Engineer: A lone histidine stands out among the lysines on this face of the target, an Hpt domain-containing protein from Pseudobutyrivibrio.

The target sequence is: MNINKIELSKVDGISLMDGLQYCGSLKDFDKFLEAFYTDIEDNANTLEDAYQKANIELFTIKVHALKTSARMIGAKELSEEARLLEVSGKSANMPYIDANIDSFLSLYRSYSIKLASYMTEKQRLKAIKKPITEDELEDAYSALREVCSSMDYGAVEMILEELSTYQLPEVDQKQIADFKTHFHKLEWDEMERTLMV

The starting nanobody, numbered sequentially along its chain, is: QVQLQESGGGLVQPGGSLRLSCAASGLTLRDLLMSWYRQAPGKERELVATTISNGDNIQYADSVKGRFTISRDNAKNTVSLQMNSLKPEDTAVYYCNLQPDDYGDEDNYWGQGTQVTVSS

Predicted starting complex, target first:
Amino acid sequence: MNINKIELSKVDGISLMDGLQYCGSLKDFDKFLEAFYTDIEDNANTLEDAYQKANIELFTIKVHALKTSARMIGAKELSEEARLLEVSGKSANMPYIDANIDSFLSLYRSYSIKLASYMTEKQRLKAIKKPITEDELEDAYSALREVCSSMDYGAVEMILEELSTYQLPEVDQKQIADFKTHFHKLEWDEMERTLMV
Amino acid sequence: QVQLQESGGGLVQPGGSLRLSCAASGLTLRDLLMSWYRQAPGKERELVATTISNGDNIQYADSVKGRFTISRDNAKNTVSLQMNSLKPEDTAVYYCNLQPDDYGDEDNYWGQGTQVTVSS
């Protein structure tokens, strides 16, 4: 089951257009966004600890990384505030850091809440997918081989749609993805070769 | 064979309008993200407009909001960009792009581009 991308447009504080621009595709944007979300708590705690221990070198490294990752998800305010903290860390402008660190960490941690609905729904949709059985998988490969040899576009679409409702083994995920790439190009010979390996 | 054919570019005066079309053959528009990009000489390619769902959620670059409208016609297998109130800054080669709306490893599909020139 494909993730409904309309939920990304509802997330306050990110830009889907910027994410697509910087990441190059929805796939890469979503993968990056999940990594960003997963790391928020640990990164915020590391940044706070570095600040509290006056480890300004580590602090500056961490806000630099955060500036970049926030820009890639289109979190413009977060990225700009991280940039200003980075500049301040490099110049030892401690008054600026002292005045702004609490509000910055609050802003950064707010993304755990802002992204929670999307990430929860994504995980729910993954869990709904039923693992494919070996028999079901072999039946699907056999069906794809048959309809490829007859160049039946509609039948290929139908079989791929059904497969998308299952959780596939990682090897077969890759194989089906390669097949779909050739299918969208209508490269029938390449599609058949994908199924023979 | 997948082919994307852009049309509708040309020379237009500031304030004018153009309608770009991208006809797709060899594939269907189902399950694909449809976008328009542009690239001016010496600049990086810029995402101008995209549709990220069944046409209910359309996104635009800030520089074109209110002036450009992306649309699609699944029956004709085309995606279009209506460009109104054109400015000299809109001068660029415009590219149609189709890409997967899922996590597959499928390739992006690009057209060859159509020139839009806005000058007095």

Analyst: Every structure and binding effect here is computed; none is measured. Each variant is compared with the incumbent, the best design so far.

Engineer: The starting binder has no reliable pose, so its contacts are unknown. Is binding better after Tyr109His in CDR3, or not?

Analyst: Not better; it is predicted to be about unchanged. The smaller, more polar ring leaves the pose unresolved, and Tyr109 stays.

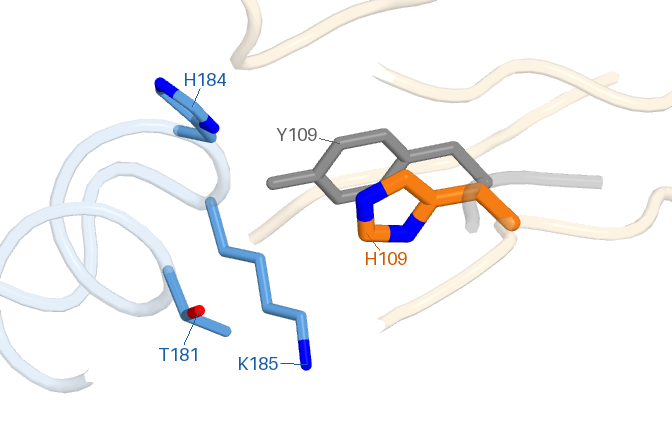
Tyr109His with target Thr181, His184 and Lys185; in close-ups, old side chains are gray, new ones orange and target residues blue. The close-ups each come from a single predicted structure, whose polar contacts are dashed; some don't hold up in repeat predictions, and the text doesn't count them.

Engineer: Do Asp101Leu and Tyr103His, both in CDR3, improve complementarity?

Analyst: No, predicted binding worsens, so the pair is dropped. One removes a charge and the other shrinks a ring, but neither can be blamed separately.

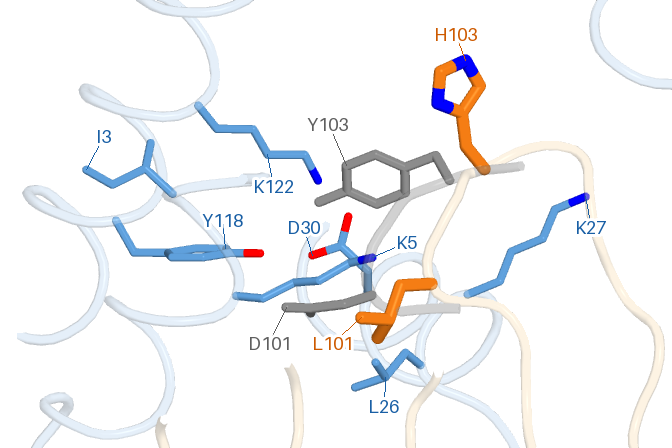
Asp101Leu and Tyr103His with target Ile3, Lys5, Lys27 and Tyr118.

Engineer: True or false: Thr50Asp in CDR2, with Tyr109Phe, changes binding very little.

Analyst: False; modelled binding deteriorates. The binder gains a charge and loses a ring hydroxyl, with no dependable pose to explain the cost. Both are discarded.

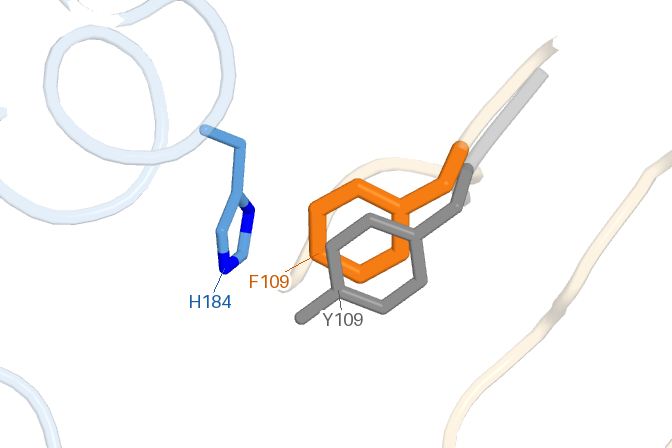
Tyr109Phe with target His184, the old binder laid onto the new pose.

Engineer: Does Leu32Tyr, in CDR1, make binding tighter or looser?

Analyst: Neither; it is expected to bind about as well. The added ring settles no pose, and Leu32 remains.

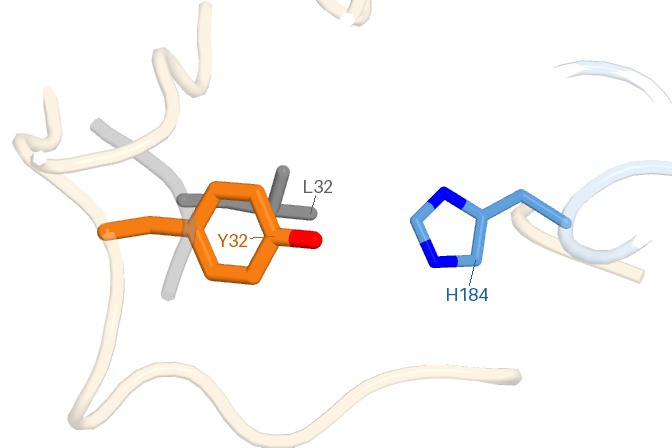
Leu32Tyr with target His184.

Engineer: Would Asp107Tyr with Tyr109Trp be preferred over the incumbent?

Analyst: No; neither design is predicted to bind better. Extra aromatic bulk in CDR3 leaves the placement uncertain and is not kept.

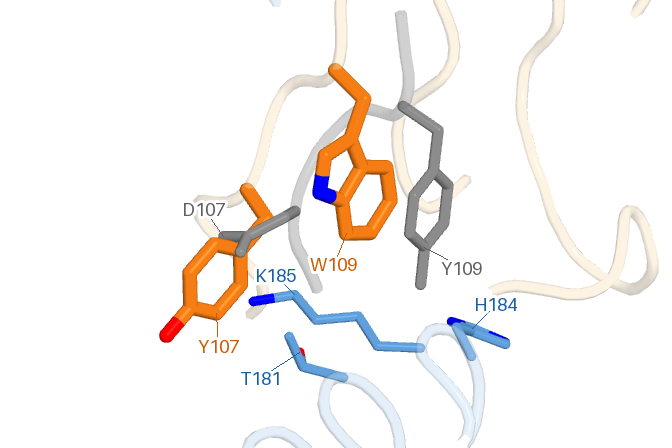
Asp107Tyr and Tyr109Trp with target Thr181, His184 and Lys185.

Engineer: Is binding better after Pro100Lys and Glu106Leu in CDR3?

Analyst: It's predicted to be worse, so both go. A more positive loop might suit a lysine-rich surface poorly, though without a pose that is conjecture.

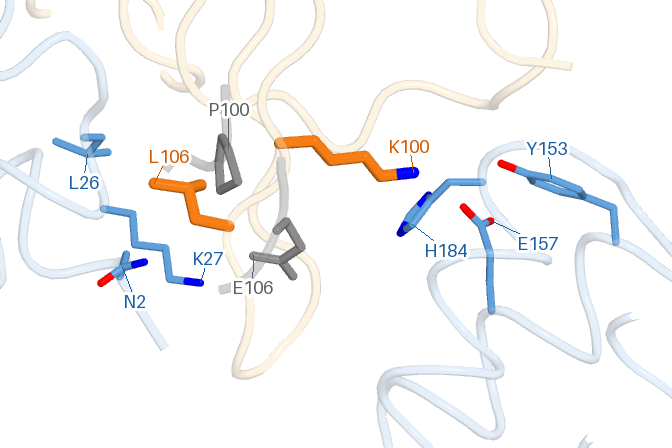
Pro100Lys and Glu106Leu with target Leu26, Lys27 and His184, the old binder laid onto the new pose.

Engineer: Does Gln99His, also in CDR3, improve the fit?

Analyst: No, computed binding worsens. A ring replaces a flexible amide side chain, but no trustworthy contacts explain the loss. Gln99 stays.

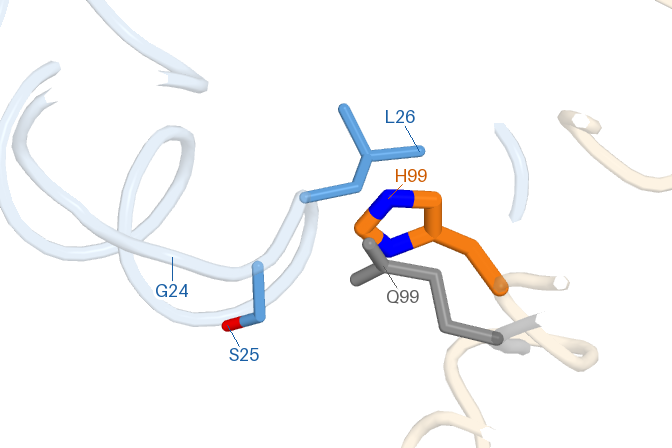
Gln99His with target Gly24, Ser25 and Leu26.

Engineer: True or false: Thr28Tyr and Leu33Ile in CDR1 make little difference.

Analyst: True, as predicted. The added ring and altered branching give no firm pose, and the starting design remains the incumbent.

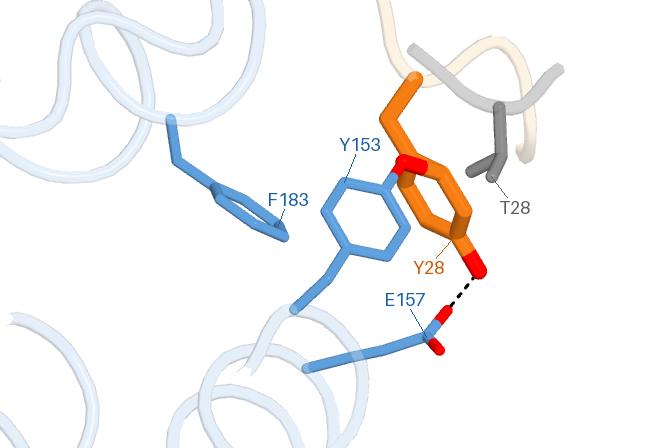
Thr28Tyr with target Tyr153, Glu157 and Phe183.

Engineer: Does Ile52Pro, in CDR2, make binding tighter or looser?

Analyst: Tighter, by prediction, and it becomes the incumbent. A credible pose appears, with binder Pro52 just grazing target Glu7 and Ser9. Such light contact suggests that proline helps by restricting the loop's shape.

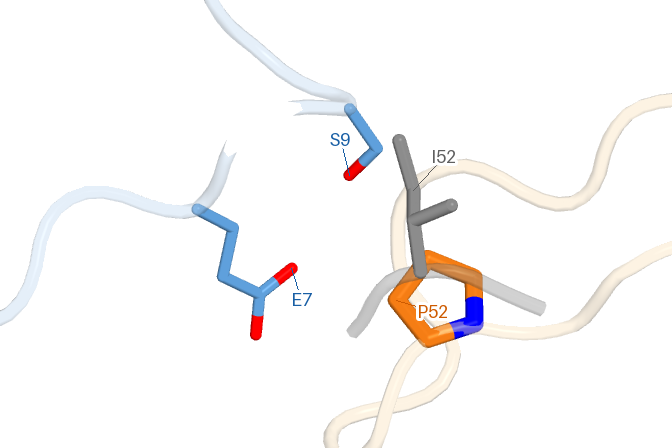
Ile52Pro with target Glu7 and Ser9, the old binder laid onto the new pose.

Engineer: Binder Asp107 now forms a salt bridge with target Lys27. Would Asp107Asn be preferred?

Analyst: No; predicted binding is about equal. The neutral amide hydrogen-bonds to target Thr181 instead. Binder Pro52 and Asp101 also settle against target Ile6, and binder Asp102 against target Asn2. These gains may offset the lost bridge. Asp107 stays.

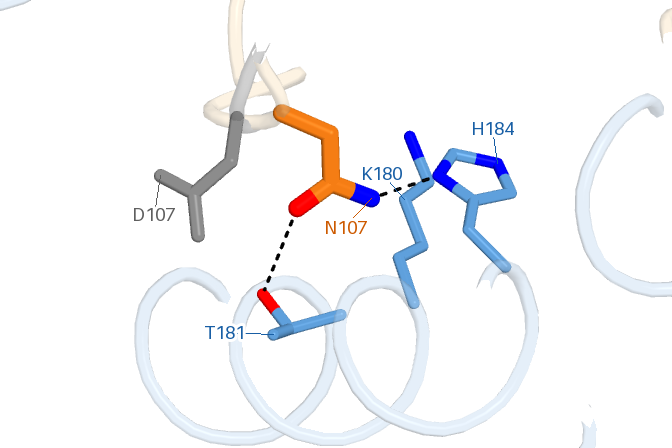
Asp107Asn with target Lys180, Thr181 and His184, the old binder laid onto the new pose.

Engineer: Binder Gln59, in CDR2, rests against target Met17. Is binding better after Gln59Trp?

Analyst: It's predicted to be far worse, and the pose is no longer reliable. The rigid indole may be too bulky for a space that suits slender glutamine. It is rejected.

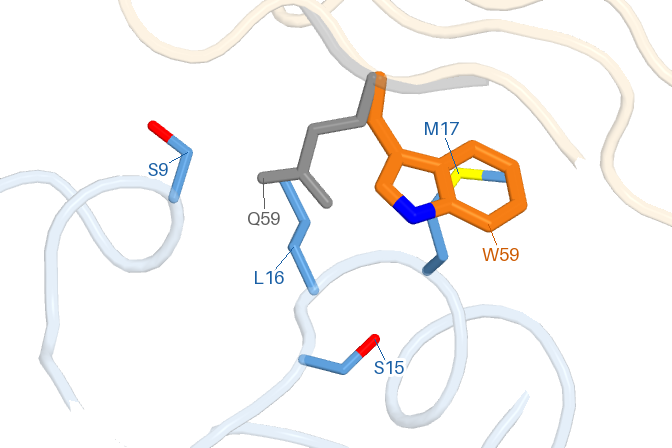
Gln59Trp with target Ser9, Leu16 and Met17, the variant laid onto the earlier pose.

Engineer: In the same loop, binder Asp56 lies against target Lys10 in a salt bridge. Does Asp56Asn, with Gln59Gly at the Met17 contact, improve complementarity?

Analyst: No, modelled binding worsens, and again the pose becomes uncertain. Asparagine lacks the charge and glycine the side chain for those contacts, so either could be responsible. Neither is kept.

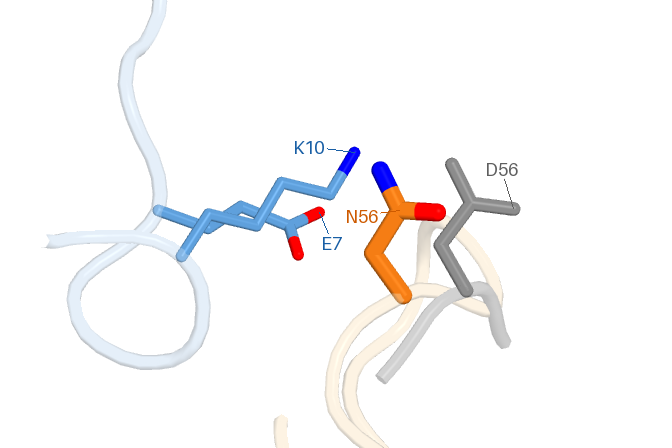
Asp56Asn with target Glu7 and Lys10, the variant laid onto the earlier pose.

Engineer: Binder Gly26, in CDR1, has no steady target contact. Binder Asp101 has a backbone hydrogen bond with target Lys5 and sits near the like charge of target Glu7. True or false: Gly26Ala with Asp101Leu changes little.

Analyst: False; predicted binding improves, and both enter the incumbent. Binder Ala26 still makes no steady contact. Binder Leu101 nestles against target Asn4 and Ile6 and bonds backbone to backbone with Lys5. Nearby, binder Pro52 meets target Ile6, binder Asp102 gains a backbone hydrogen bond with target Lys5, and binder Tyr103 meets target Asn4.

Trading repulsion for hydrophobic packing is a plausible reason, but Ala26 may contribute. Asp101Leu also appears in the earlier unfavorable pair with Tyr103His, so any benefit seems to depend on context.

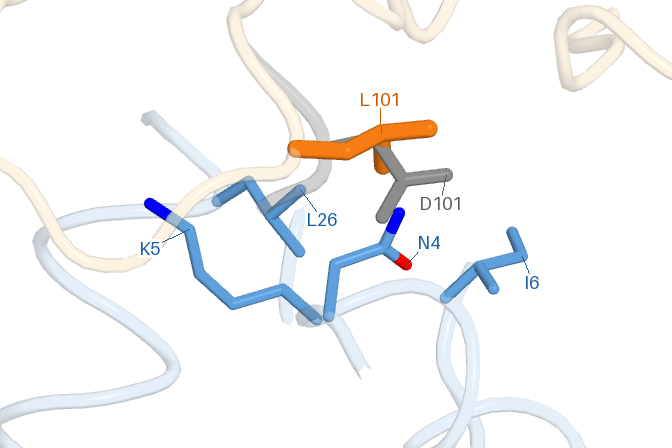
Asp101Leu with target Asn4, Lys5, Ile6 and Leu26, the old binder laid onto the new pose.

Engineer: Binder Gln99 touches target Ser25 and hydrogen-bonds to the Leu26 backbone. Binder Tyr103 lies among target Ile3, Asn4, Lys5, Tyr118 and Lys122, hydrogen-bonding to the Asn4 backbone. Does Gln99Glu with Tyr103Phe bind more tightly or more loosely?

Analyst: More tightly, the predictions say, and both are carried forward. Binder Glu99 packs against target Ser25 and Leu26 and hydrogen-bonds to the backbones of Leu26 and Lys27. Binder Phe103 gives up the hydrogen bond, keeps its neighbours and adds target Leu125.

A carboxylate is a good acceptor for backbone amides, while phenylalanine suits the nonpolar parts of the surrounding side chains. Either or both could explain the gain.

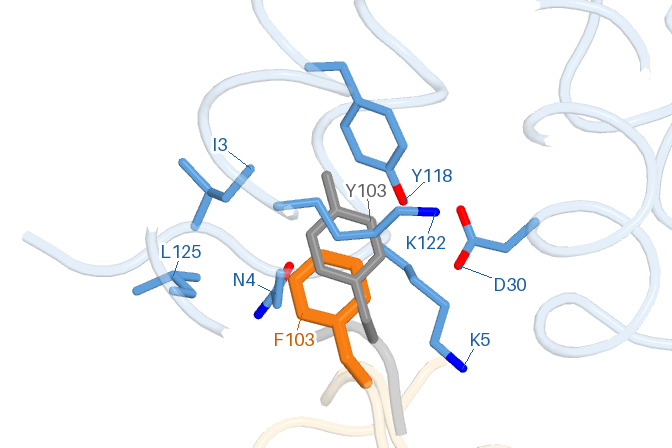
Tyr103Phe with target Ile3, Asn4, Lys5, Tyr118, Lys122 and Leu125.

Engineer: Binder Ser53, in CDR2, has no lasting target contact, while binder Asp102 has its backbone bond with target Lys5. Would Ser53Glu with Asp102Ser be preferred?

Analyst: No, the incumbent is expected to bind better, and stays. Binder Glu53 finds no steady partner, and Ser102 only brushes target Asn4 and Lys5. Binder Asp105 loses its backbone bond with target Lys27 and its salt bridge with Lys31. Binder Glu106 loses its hydrogen bond to target His184 and comes against Lys27. Loosened CDR3 anchoring may contribute.

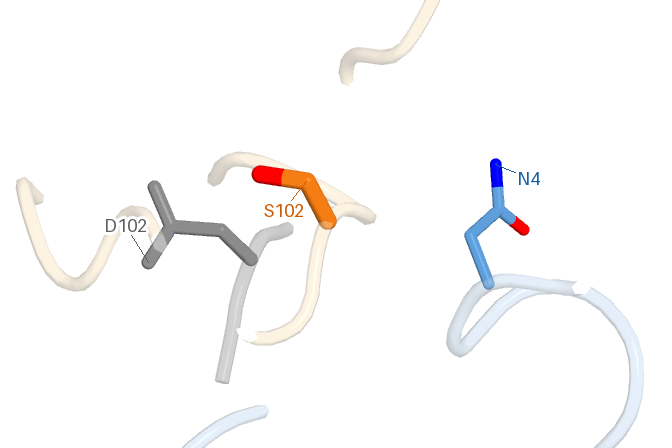
Asp102Ser with target Asn4.

Engineer: Binder Glu106 rests on target Lys180 and His184, hydrogen-bonding to the latter. Is binding better after Glu106Asp together with Asp102Ser at the Lys5 contact?

Analyst: Not better; predicted binding is about the same, and neither is kept. The shorter Asp106 lies against target Lys27, while Ser102 again barely reaches Asn4 and Lys5. Binder Asp105 loses the same bonds and binder Thr28 leaves target Tyr153, though binder Leu33 gains target Leu26.

Both Ser102 variants disturb Asp105, yet only one is predicted to be worse, so those lost bonds cannot alone explain the outcomes.

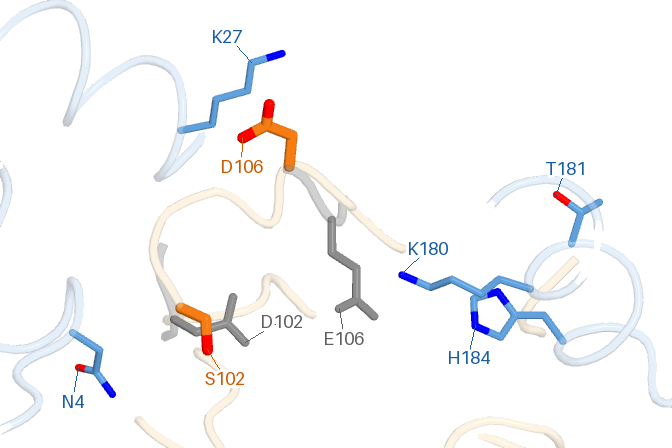
Asp102Ser and Glu106Asp with target Asn4, Lys27, Lys180 and His184.

Engineer: Which design is best overall?

Analyst: The one carrying Gly26Ala, Ile52Pro, Gln99Glu, Asp101Leu and Tyr103Phe. It is predicted to bind far better than the start, with moderate confidence in its interface.

Its sequence is: QVQLQESGGGLVQPGGSLRLSCAASALTLRDLLMSWYRQAPGKERELVATTPSNGDNIQYADSVKGRFTISRDNAKNTVSLQMNSLKPEDTAVYYCNLEPLDFGDEDNYWGQGTQVTVSS

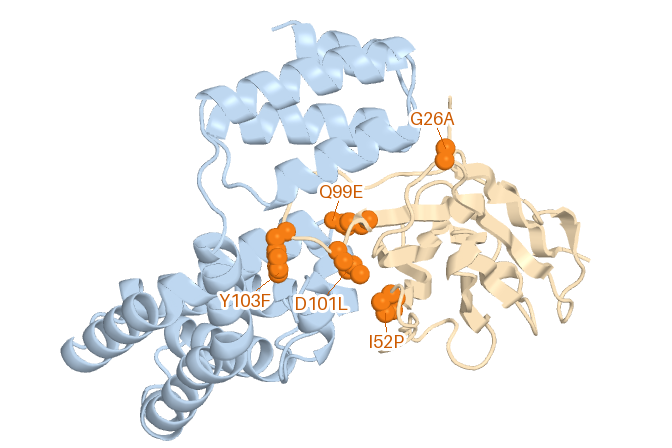
The final complex, target pale blue and binder pale orange, with side chains that differ from the start as orange spheres.

Engineer: What does this target want from a binder?

Analyst: The predictions favor a CDR3 that combines nonpolar and acidic side chains. Binder Leu101 and Phe103 cover the target's N-terminal stretch, with the ring reaching Tyr118 and Leu125. Binder Glu99 engages the target backbone at Leu26 and Lys27, while binder Asp105 and Asp107 pair with target Lys31 and Lys27, though the latter bridge appears dispensable. Binder Leu27, Glu106 and Tyr109 surround target His184.

Elsewhere, they favor proline at binder position 52 and glutamine at 59, against target Leu16 and Met17. Binder Leu33 and framework Leu47 add hydrophobic contact with target Leu20.

They disfavor tryptophan at binder position 59, histidine at 99 in the starting design, and removing the Asp56 charge and Gln59 side chain together. More tentatively, they favor keeping an acid at binder position 101 away from target Glu7.